Designing a minibinder against a RelE/ParE family toxin

The target is a RelE/ParE family toxin from a type II toxin-antitoxin system of Parabacteroides. Its binding site spans strands and neighboring helices, where aromatic and aliphatic side chains lie among charged ones.

Target sequence: MVNARAIIWDEEVLQELEEIADFYDERNGNTRYSSYLLNKFRETIKQAVSFPLSGKATEYPHLRYLIAVPEYSLFYHYSDELITILVLWDNRRNQERLAYTLRNQDPQYLNEPTVPYEKQTSSTNVKD

Starting binder, 63 residues: QPGESLRERIERRMRRIRTGTARLGRLSRDDKTDQIEDILRRYRRLKERGERVEPSKVAKYVQ

Folding the sequences together gives this model.
């Protein structure tokens, strides 16, 4: 029986996750939302491990992404043996660049946010 | 790198995959834990070998 794919984390993604968790913990004074987010990321990673082709395709070979929550997408590279968690992307920041890239391969990405996202806000991430 | 676009970030990190085993390290194989917090805890331990842990982060880890 083939074992599940091993998970490798890009070092910068781990730093980004830590910063996101710290941001919400400091803002909220508790860990409830950061725990929720990390759990959503965990669920997303489990889906990528079990079903690598379920993510949306990109223009790069063997690179796909899943939307973990409306605000964050997880990009991963897959092989028969490995899942590499490569990029954690804030969908609100640089929405235009993300939409441009994905629209040229899969126009459906443009309308992926199910939670109201400020349309193309120009000043989304001042310094989070 | 500040100001990096999504495409630039992807391409930069994709190059690491080609050599990534020596650079990224394997923080988890066949991760069966349901809690990503265990992975972050392991990552922090690796960083602590060469860096100090910020007090506010330690307090939050006790949660």

In the starting design, the binder's first helix rests Leu6 and Ile10 against a patch around target Phe75, while its arginines pair with target Asp10, Glu12, Glu16 and Glu59. A binder strand runs beside target Ile8, Trp9 and Asp10, and the second helix reaches target Leu14, Leu17 and Leu38. All structures and changes in binding described here are computed, not measured. Each trial makes one or more swaps in the current lead, the best binder so far.

Trial 1 changes glycine 25 to tyrosine, serine 28 to isoleucine and valine 62 to phenylalanine. Predicted affinity is much higher. Where glycine only grazed the target, Tyr25 forms a backbone hydrogen bond with target Trp9 and lies against Glu11 and Leu14. Phe62 gains contact with target His77 and Thr84, while Ile28 finds no steady partner. The pose shifts, and binder Arg23 pairs its backbone with that of target Glu11. Tyrosine suits a strand better than flexible glycine, and both new rings cover target surface, but their contributions cannot be separated. All three swaps are carried forward.

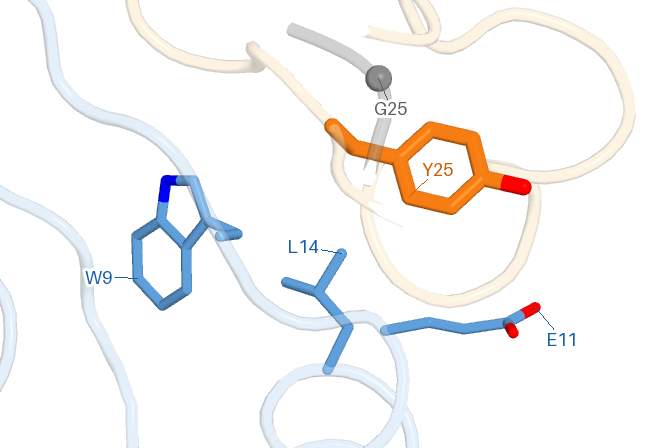
Glycine 25 to tyrosine, with the old residue in gray, the new one in orange, and target Trp9, Glu11 and Leu14 in blue. Throughout, dashed lines are the polar contacts of just the one model drawn; the text goes by what most predictions agree on, which may be fewer bonds.

Trial 2 swaps arginine 13 to methionine and arginine 44 to valine, and is predicted to impair binding. Binder Arg13 formed salt bridges with target Glu12 and Glu16 and a hydrogen bond to the backbone of Leu86. Methionine fits against the same area but supplies none of those bonds, and Val44 gives up the bridge to target Glu18. Other arginines find acidic partners as the pose shifts, apparently without making up the loss. Neither swap is kept.

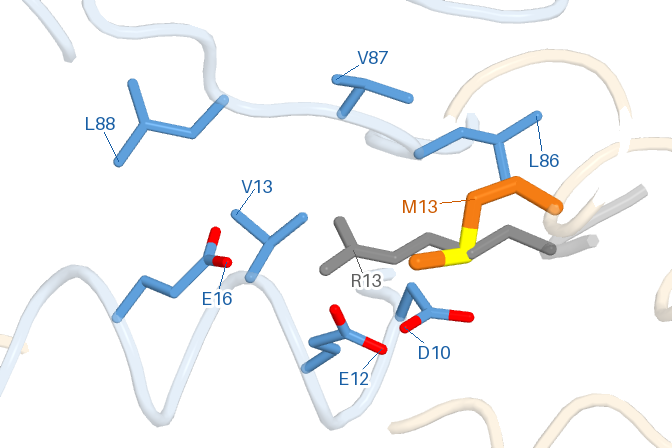
Arginine 13 to methionine, near target Asp10, Glu12, Glu16, Leu86 and Val87.

In trial 3, glutamate 37 to phenylalanine and leucine 46 to isoleucine are predicted to destabilize the complex greatly. Phe37 reaches target Leu38 and Arg42, where glutamate only brushed Ser35, but Ile46 loses target Leu14. The binder moves, and its Tyr25 loses the backbone bond to target Trp9. The added nonpolar contact may come at the expense of strand pairing, and the current lead stands.

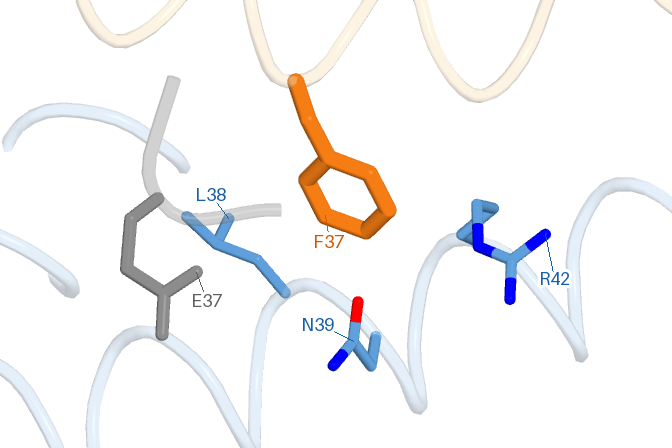
Glutamate 37 to phenylalanine beside target Leu38, Asn39 and Arg42, with the old binder laid onto the new pose.

Trial 4 combines arginine 9 to lysine, arginine 12 to leucine and arginine 13 to histidine. Predicted affinity is far lower, and the variant cannot be placed reliably on the target. Each arginine had paired with target Glu12, Glu16 or both. Lysine retains the charge, but leucine has none and histidine is mostly neutral, so a poorer match to this acidic patch is a likely cause. The swaps are dropped.

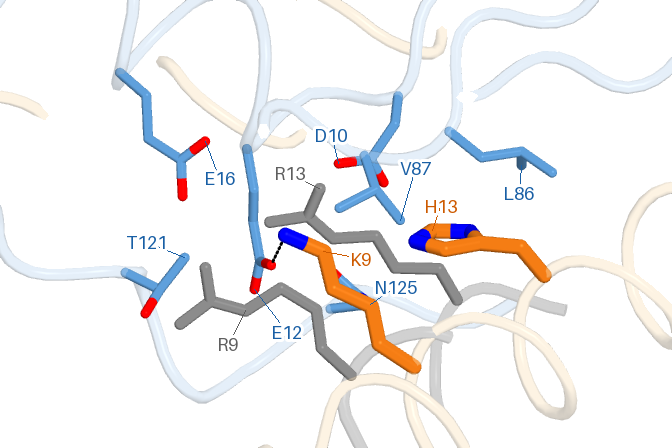
Arginine 13 to histidine and arginine 9 to lysine, with target Asp10, Glu12, Glu16 and Val87.

Trial 5 changes only isoleucine 10 to methionine, which is predicted to impair binding severely. Binder Ile10 nestled among target Tyr60, Leu63 and Phe75; with methionine, no dependable binding arrangement emerges. Both residues are nonpolar, which suggests that this patch needs the compact, branched shape of isoleucine as well as its hydrophobicity. Ile10 stays.

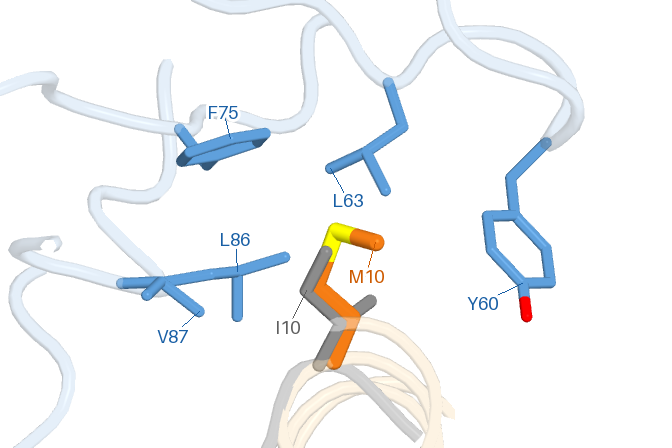
Isoleucine 10 to methionine, among target Tyr60, Leu63 and Phe75.

Trial 6 pairs glutamate 11 to alanine with leucine 46 to isoleucine, and predicted affinity is much lower. Alanine removes a negative charge near target Glu59, but also the hydrogen bond and most of the contact with target Tyr60. Ile46 again misses target Leu14, and in the shifted pose binder Arg44 parts from target Glu18. Any relief of repulsion seems outweighed, though either swap could be responsible. Both are discarded.

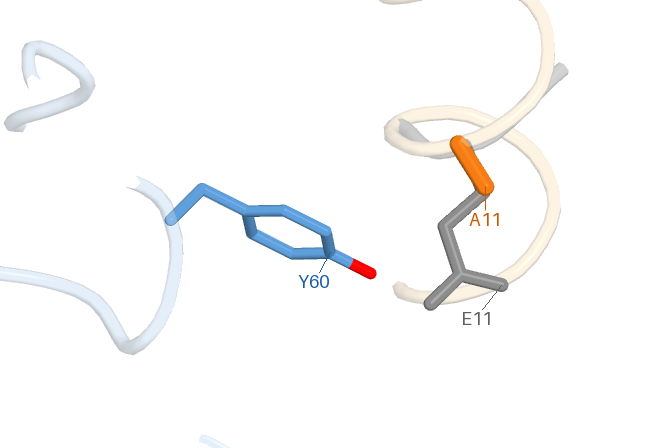
Glutamate 11 to alanine, beside target Tyr60.

Trial 7 makes three swaps: glutamate 11 to aspartate, arginine 13 to glutamate and arginine 16 to glutamate. They are predicted to destabilize the complex strongly, leaving the binder's position uncertain. Acidic side chains at positions 13 and 16 would probably repel the patch around target Glu12, and the shorter Asp11 may not reach target Tyr60. The current lead is unchanged.

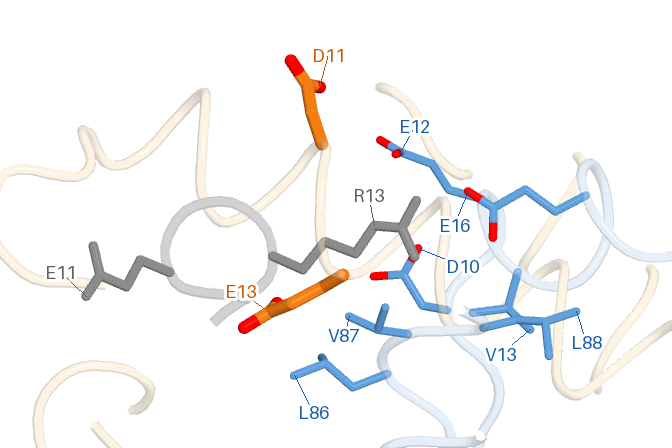
Arginine 13 to glutamate and glutamate 11 to aspartate, laid onto the earlier pose, with target Asp10, Glu12, Glu16 and Leu86.

In trial 8, the swaps are leucine 6 to glutamate, leucine 24 to lysine and isoleucine 36 to valine. Predicted affinity is far lower, with no trustworthy model of the complex. In the current lead, Leu6 meets target Phe75 and Trp89, Leu24 meets target Ile8 and Asp10, and Ile36 meets target Arg42. Placing a carboxylate against aromatic rings is plausibly costly, though the other swaps may contribute. None is kept.

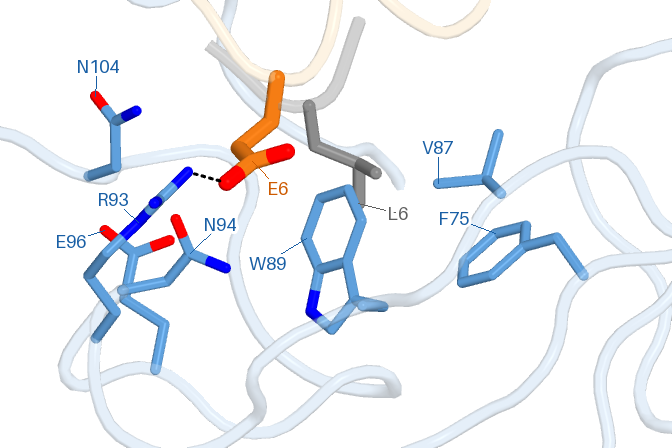
Leucine 6 to glutamate, near target Phe75, Val87, Trp89 and Arg93.

Trial 9, leucine 6 to tyrosine with arginine 12 to asparagine, is predicted to impair binding greatly. The variant has no well-defined placement, so the explanation rests on the old contacts. Tyrosine may be too bulky for the space beside target Phe75 and Trp89, and neutral asparagine cannot reproduce the salt bridge to target Glu12. The pair is set aside.

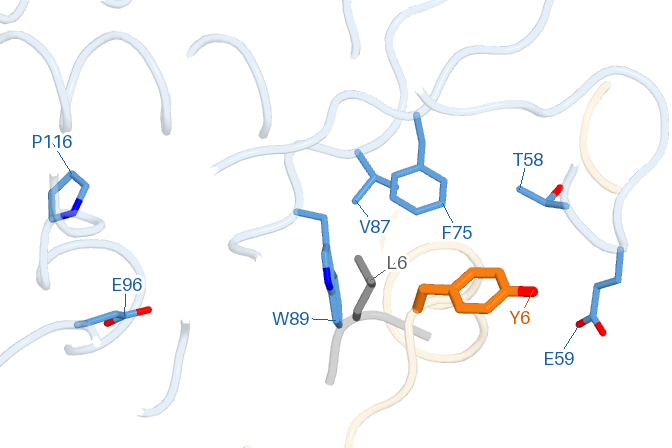
Leucine 6 to tyrosine, with target Glu59, Phe75, Val87 and Trp89.

Trial 10 changes isoleucine 36 to serine. Predicted affinity is much lower, and the docking becomes unreliable. Binder Ile36 leaned against target Arg42, a contact that hardly explains so large an effect. A small polar residue may also weaken the second helix or its packing within the binder. Isoleucine is retained.

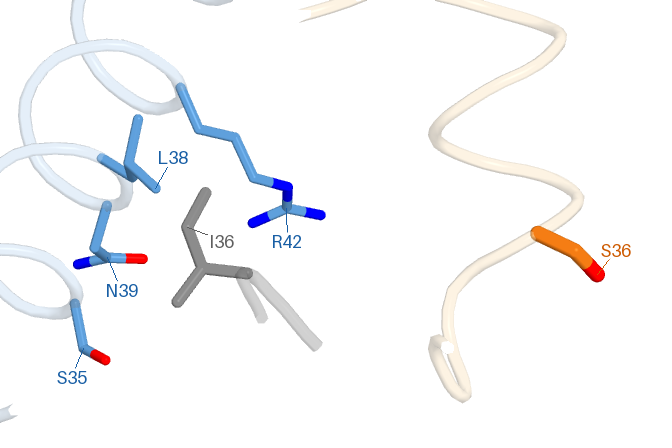
Isoleucine 36 to serine, laid onto the earlier pose, beside target Ser35, Leu38, Asn39 and Arg42.

Trial 11 brings together leucine 6 to isoleucine, arginine 7 to glutamate and tyrosine 43 to valine. The set is predicted to destabilize the complex severely, and no credible pose results. Binder Arg7 bonded to target Glu59 and Tyr60, so glutamate would replace attraction with repulsion. The other swaps could loosen the fit against target Phe75, Trp89 and Leu14. Their shares are unknown, and all are dropped.

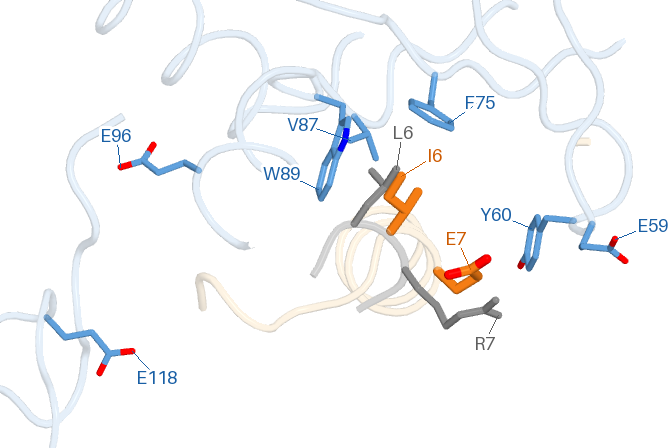
Leucine 6 to isoleucine and arginine 7 to glutamate, near target Glu59, Tyr60, Phe75 and Trp89.

With glutamate 4 to valine, arginine 7 to phenylalanine and arginine 12 to asparagine, trial 12 gives far lower predicted affinity. How this variant would sit is unresolved. Binder Glu4 only skimmed target Trp89 and Arg93, so removing the arginines that pair with target Glu59 and Glu12 seems the likelier cause. The current lead holds.

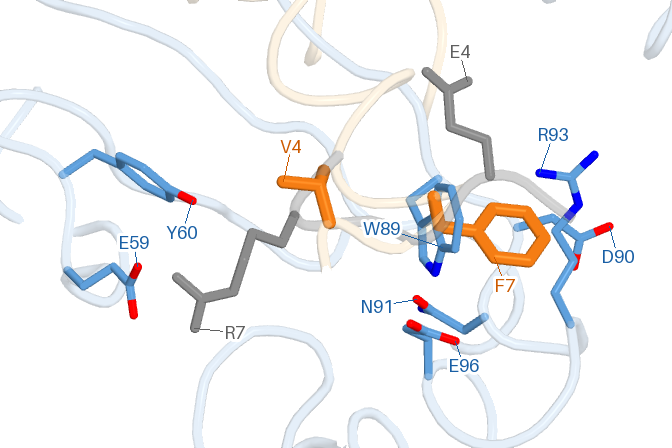
Arginine 7 to phenylalanine and glutamate 4 to valine, laid onto the earlier pose, with target Glu59, Tyr60, Trp89 and Arg93.

Trial 13 swaps arginine 7 to methionine, arginine 13 to proline and tyrosine 25 to histidine. This is predicted to impair binding sharply, and the model settles on no convincing arrangement. Neither arginine replacement can form a salt bridge, proline is likely to disrupt the first helix, and histidine offers less surface to target Glu11 and Leu14. None of these goes forward.

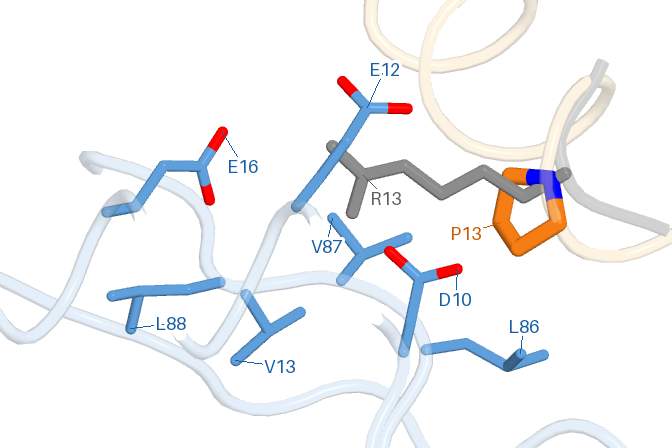
Arginine 13 to proline, near target Asp10, Glu12, Glu16 and Leu86.

Trial 14 changes arginine 29 to phenylalanine and is predicted to stabilize the complex greatly. The arginine, in a binder loop, had no lasting contact with the target. Phe29 settles among target Trp9, Leu38, Phe41, Arg42 and Ile45, a largely nonpolar pocket whose nearby positive charge probably suits arginine poorly. Binder Asp31 also gains a salt bridge with target Lys46, although binder Leu46 loses target Leu14. Because the swap comes alone, it earns the credit, and it joins the current lead.

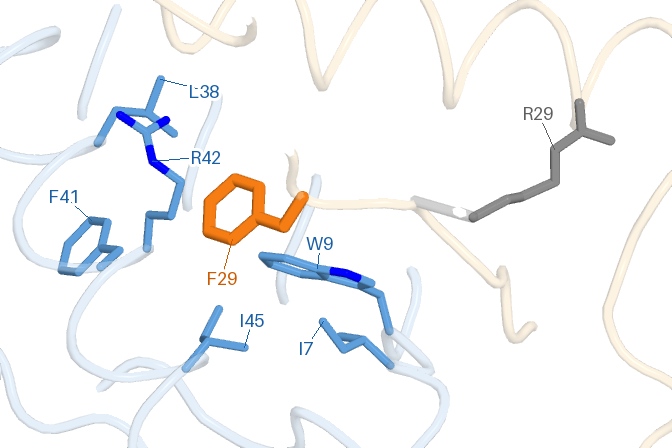
Arginine 29 to phenylalanine among target Trp9, Leu38, Phe41, Arg42 and Ile45, with the old binder laid onto the new pose.

Trial 15 pairs leucine 40 to threonine with tyrosine 43 to arginine. Predicted affinity is much lower. On the second helix, Leu40 touched target Glu18, while Tyr43 hydrogen-bonded to target Glu11 and covered Leu14. Neither replacement holds a contact, and as the pose shifts, binder Phe29 loses target Ile45. Fit appears to matter here, since adding positive charge near acidic residues does not compensate. Both swaps are rejected.

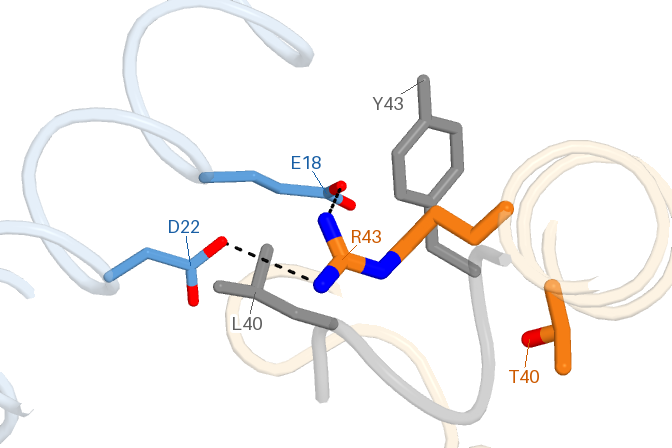
Tyrosine 43 to arginine and leucine 40 to threonine, with target Glu18 and Asp22 and the old binder laid onto the new pose.

In trial 16, glutamate 4 to phenylalanine, aspartate 30 to glutamate and threonine 33 to lysine are predicted to destabilize the complex strongly. The binder's placement becomes doubtful. All three sit in loops, where Glu4 and Thr33 made backbone hydrogen bonds to target Arg93 and Arg42, respectively, and Asp30 grazed the latter. Lys33 might be repelled by target Arg42, but the contacts do not establish a cause. The current lead remains.

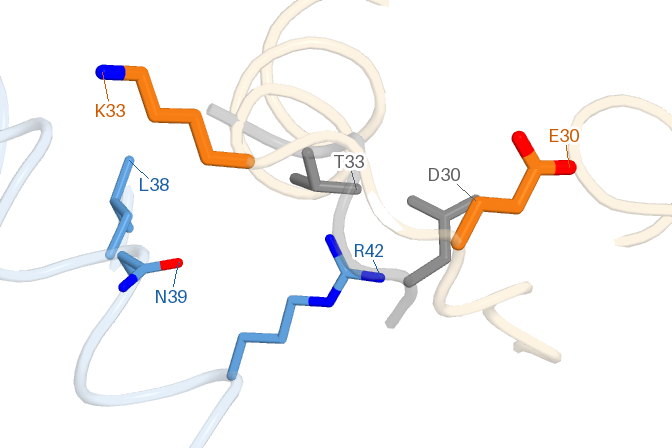
Threonine 33 to lysine and aspartate 30 to glutamate, near target Leu38, Asn39 and Arg42.

Trial 17 changes arginine 26 to tyrosine and isoleucine 28 to asparagine, and predicted affinity is higher. Tyr26 lies against target Ala6 and Ile8, as arginine did. Asn28 adds a hydrogen bond to the backbone of target Ile7, where isoleucine had no partner. Binder Tyr25 gains a hydrogen bond to target Glu11, and binder Phe29 trades target Trp9 and Leu38 for Ile7 and Lys46. The pair may secure the strand and its adjoining loop, though neither swap is tested alone. Both are carried forward.

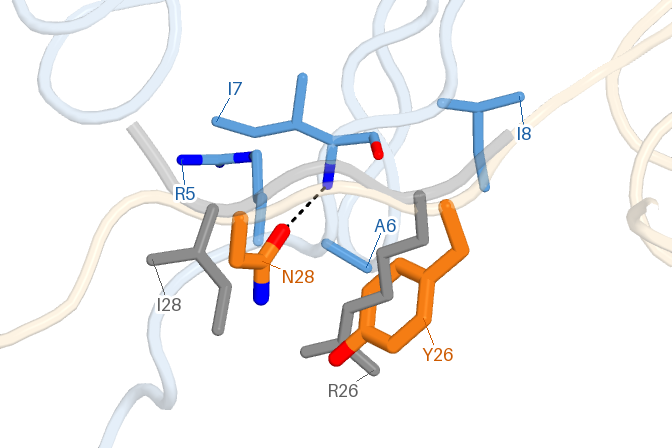
Arginine 26 to tyrosine and isoleucine 28 to asparagine, beside target Arg5, Ala6, Ile7 and Ile8.

Trial 18, glutamate 4 to lysine with isoleucine 36 to tryptophan, is predicted to impair binding. Lys4 lacks even the faint contact glutamate had with target Trp89 and Arg93. Trp36 keeps target Leu38 but loses Arg42, which also loses its hydrogen bond to the backbone of binder Asp34. The large ring may fit this corner less well than isoleucine, although the charge reversal could contribute. Neither swap is kept.

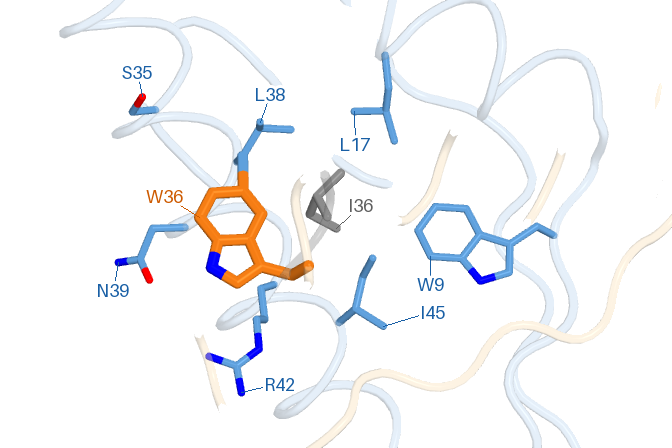
Isoleucine 36 to tryptophan, with target Trp9, Leu17, Leu38 and Arg42.

Trial 19 swaps leucine 27 to isoleucine, leaving predicted affinity essentially unchanged. Ile27 preserves the strand's backbone hydrogen bonds to target Ile7 and Trp9 and still rests against Trp9, though it no longer reaches target Leu14. Backbone pairing seems to matter more here than the difference between these similar side chains. The current lead keeps leucine.

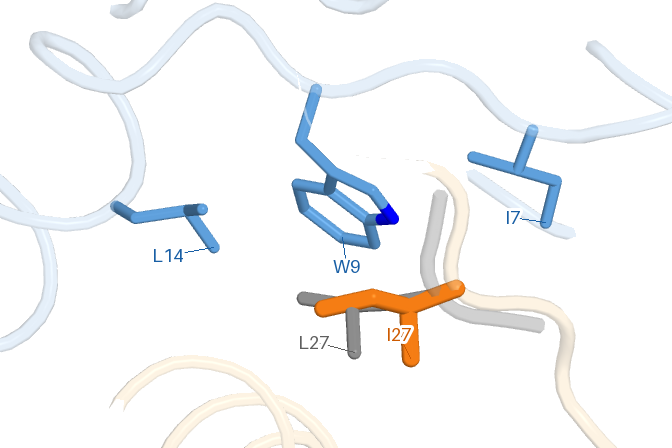
Leucine 27 to isoleucine, beside target Ile7, Trp9 and Leu14.

The best design overall is the variant from trial 17, with much higher predicted affinity than the start and a confidently modelled interface. It differs from the start by Tyr25, Tyr26, Asn28, Phe29 and Phe62.

Final sequence: QPGESLRERIERRMRRIRTGTARLYYLNFDDKTDQIEDILRRYRRLKERGERVEPSKVAKYFQ

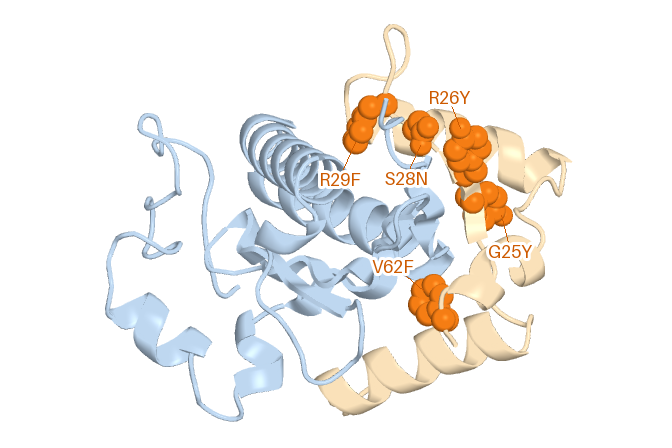
The whole final complex, with the target in pale blue, the binder in pale orange and the side chains that differ from the start as orange spheres.

Against this target, the predictions favor a first helix with closely fitting nonpolar residues flanked by arginines. Binder Ile10 suits the patch of target Tyr60, Leu63 and Phe75, with binder Leu6 beside target Trp89 and binder Glu11 bonded to target Tyr60. Binder Arg7, Arg12 and Arg13 complement target Glu59, Glu12 and Glu16. Of these positions, only Ile10 is tested alone.

The predictions also favor a binder strand paired with the target's backbone from Ile7 to Glu11, carrying tyrosines at 25 and 26 and leucine or isoleucine at 27, followed by a hydrogen-bonding asparagine at 28. Phenylalanine at 29, against target Arg42 and Ile45, has the clearest individual support. The second helix does best with Ile36, Leu40 and Tyr43 covering the surface around target Leu38 and Leu14 and with Arg44 facing target Glu18, while binder Phe62 extends the interface to target His77 and Thr84. They disfavor methionine at binder position 10 and serine at 36 and, on the evidence of combined swaps, removing or reversing the first helix's positive charges, putting charge or bulk at 6, enlarging 36, or replacing Leu46 with isoleucine.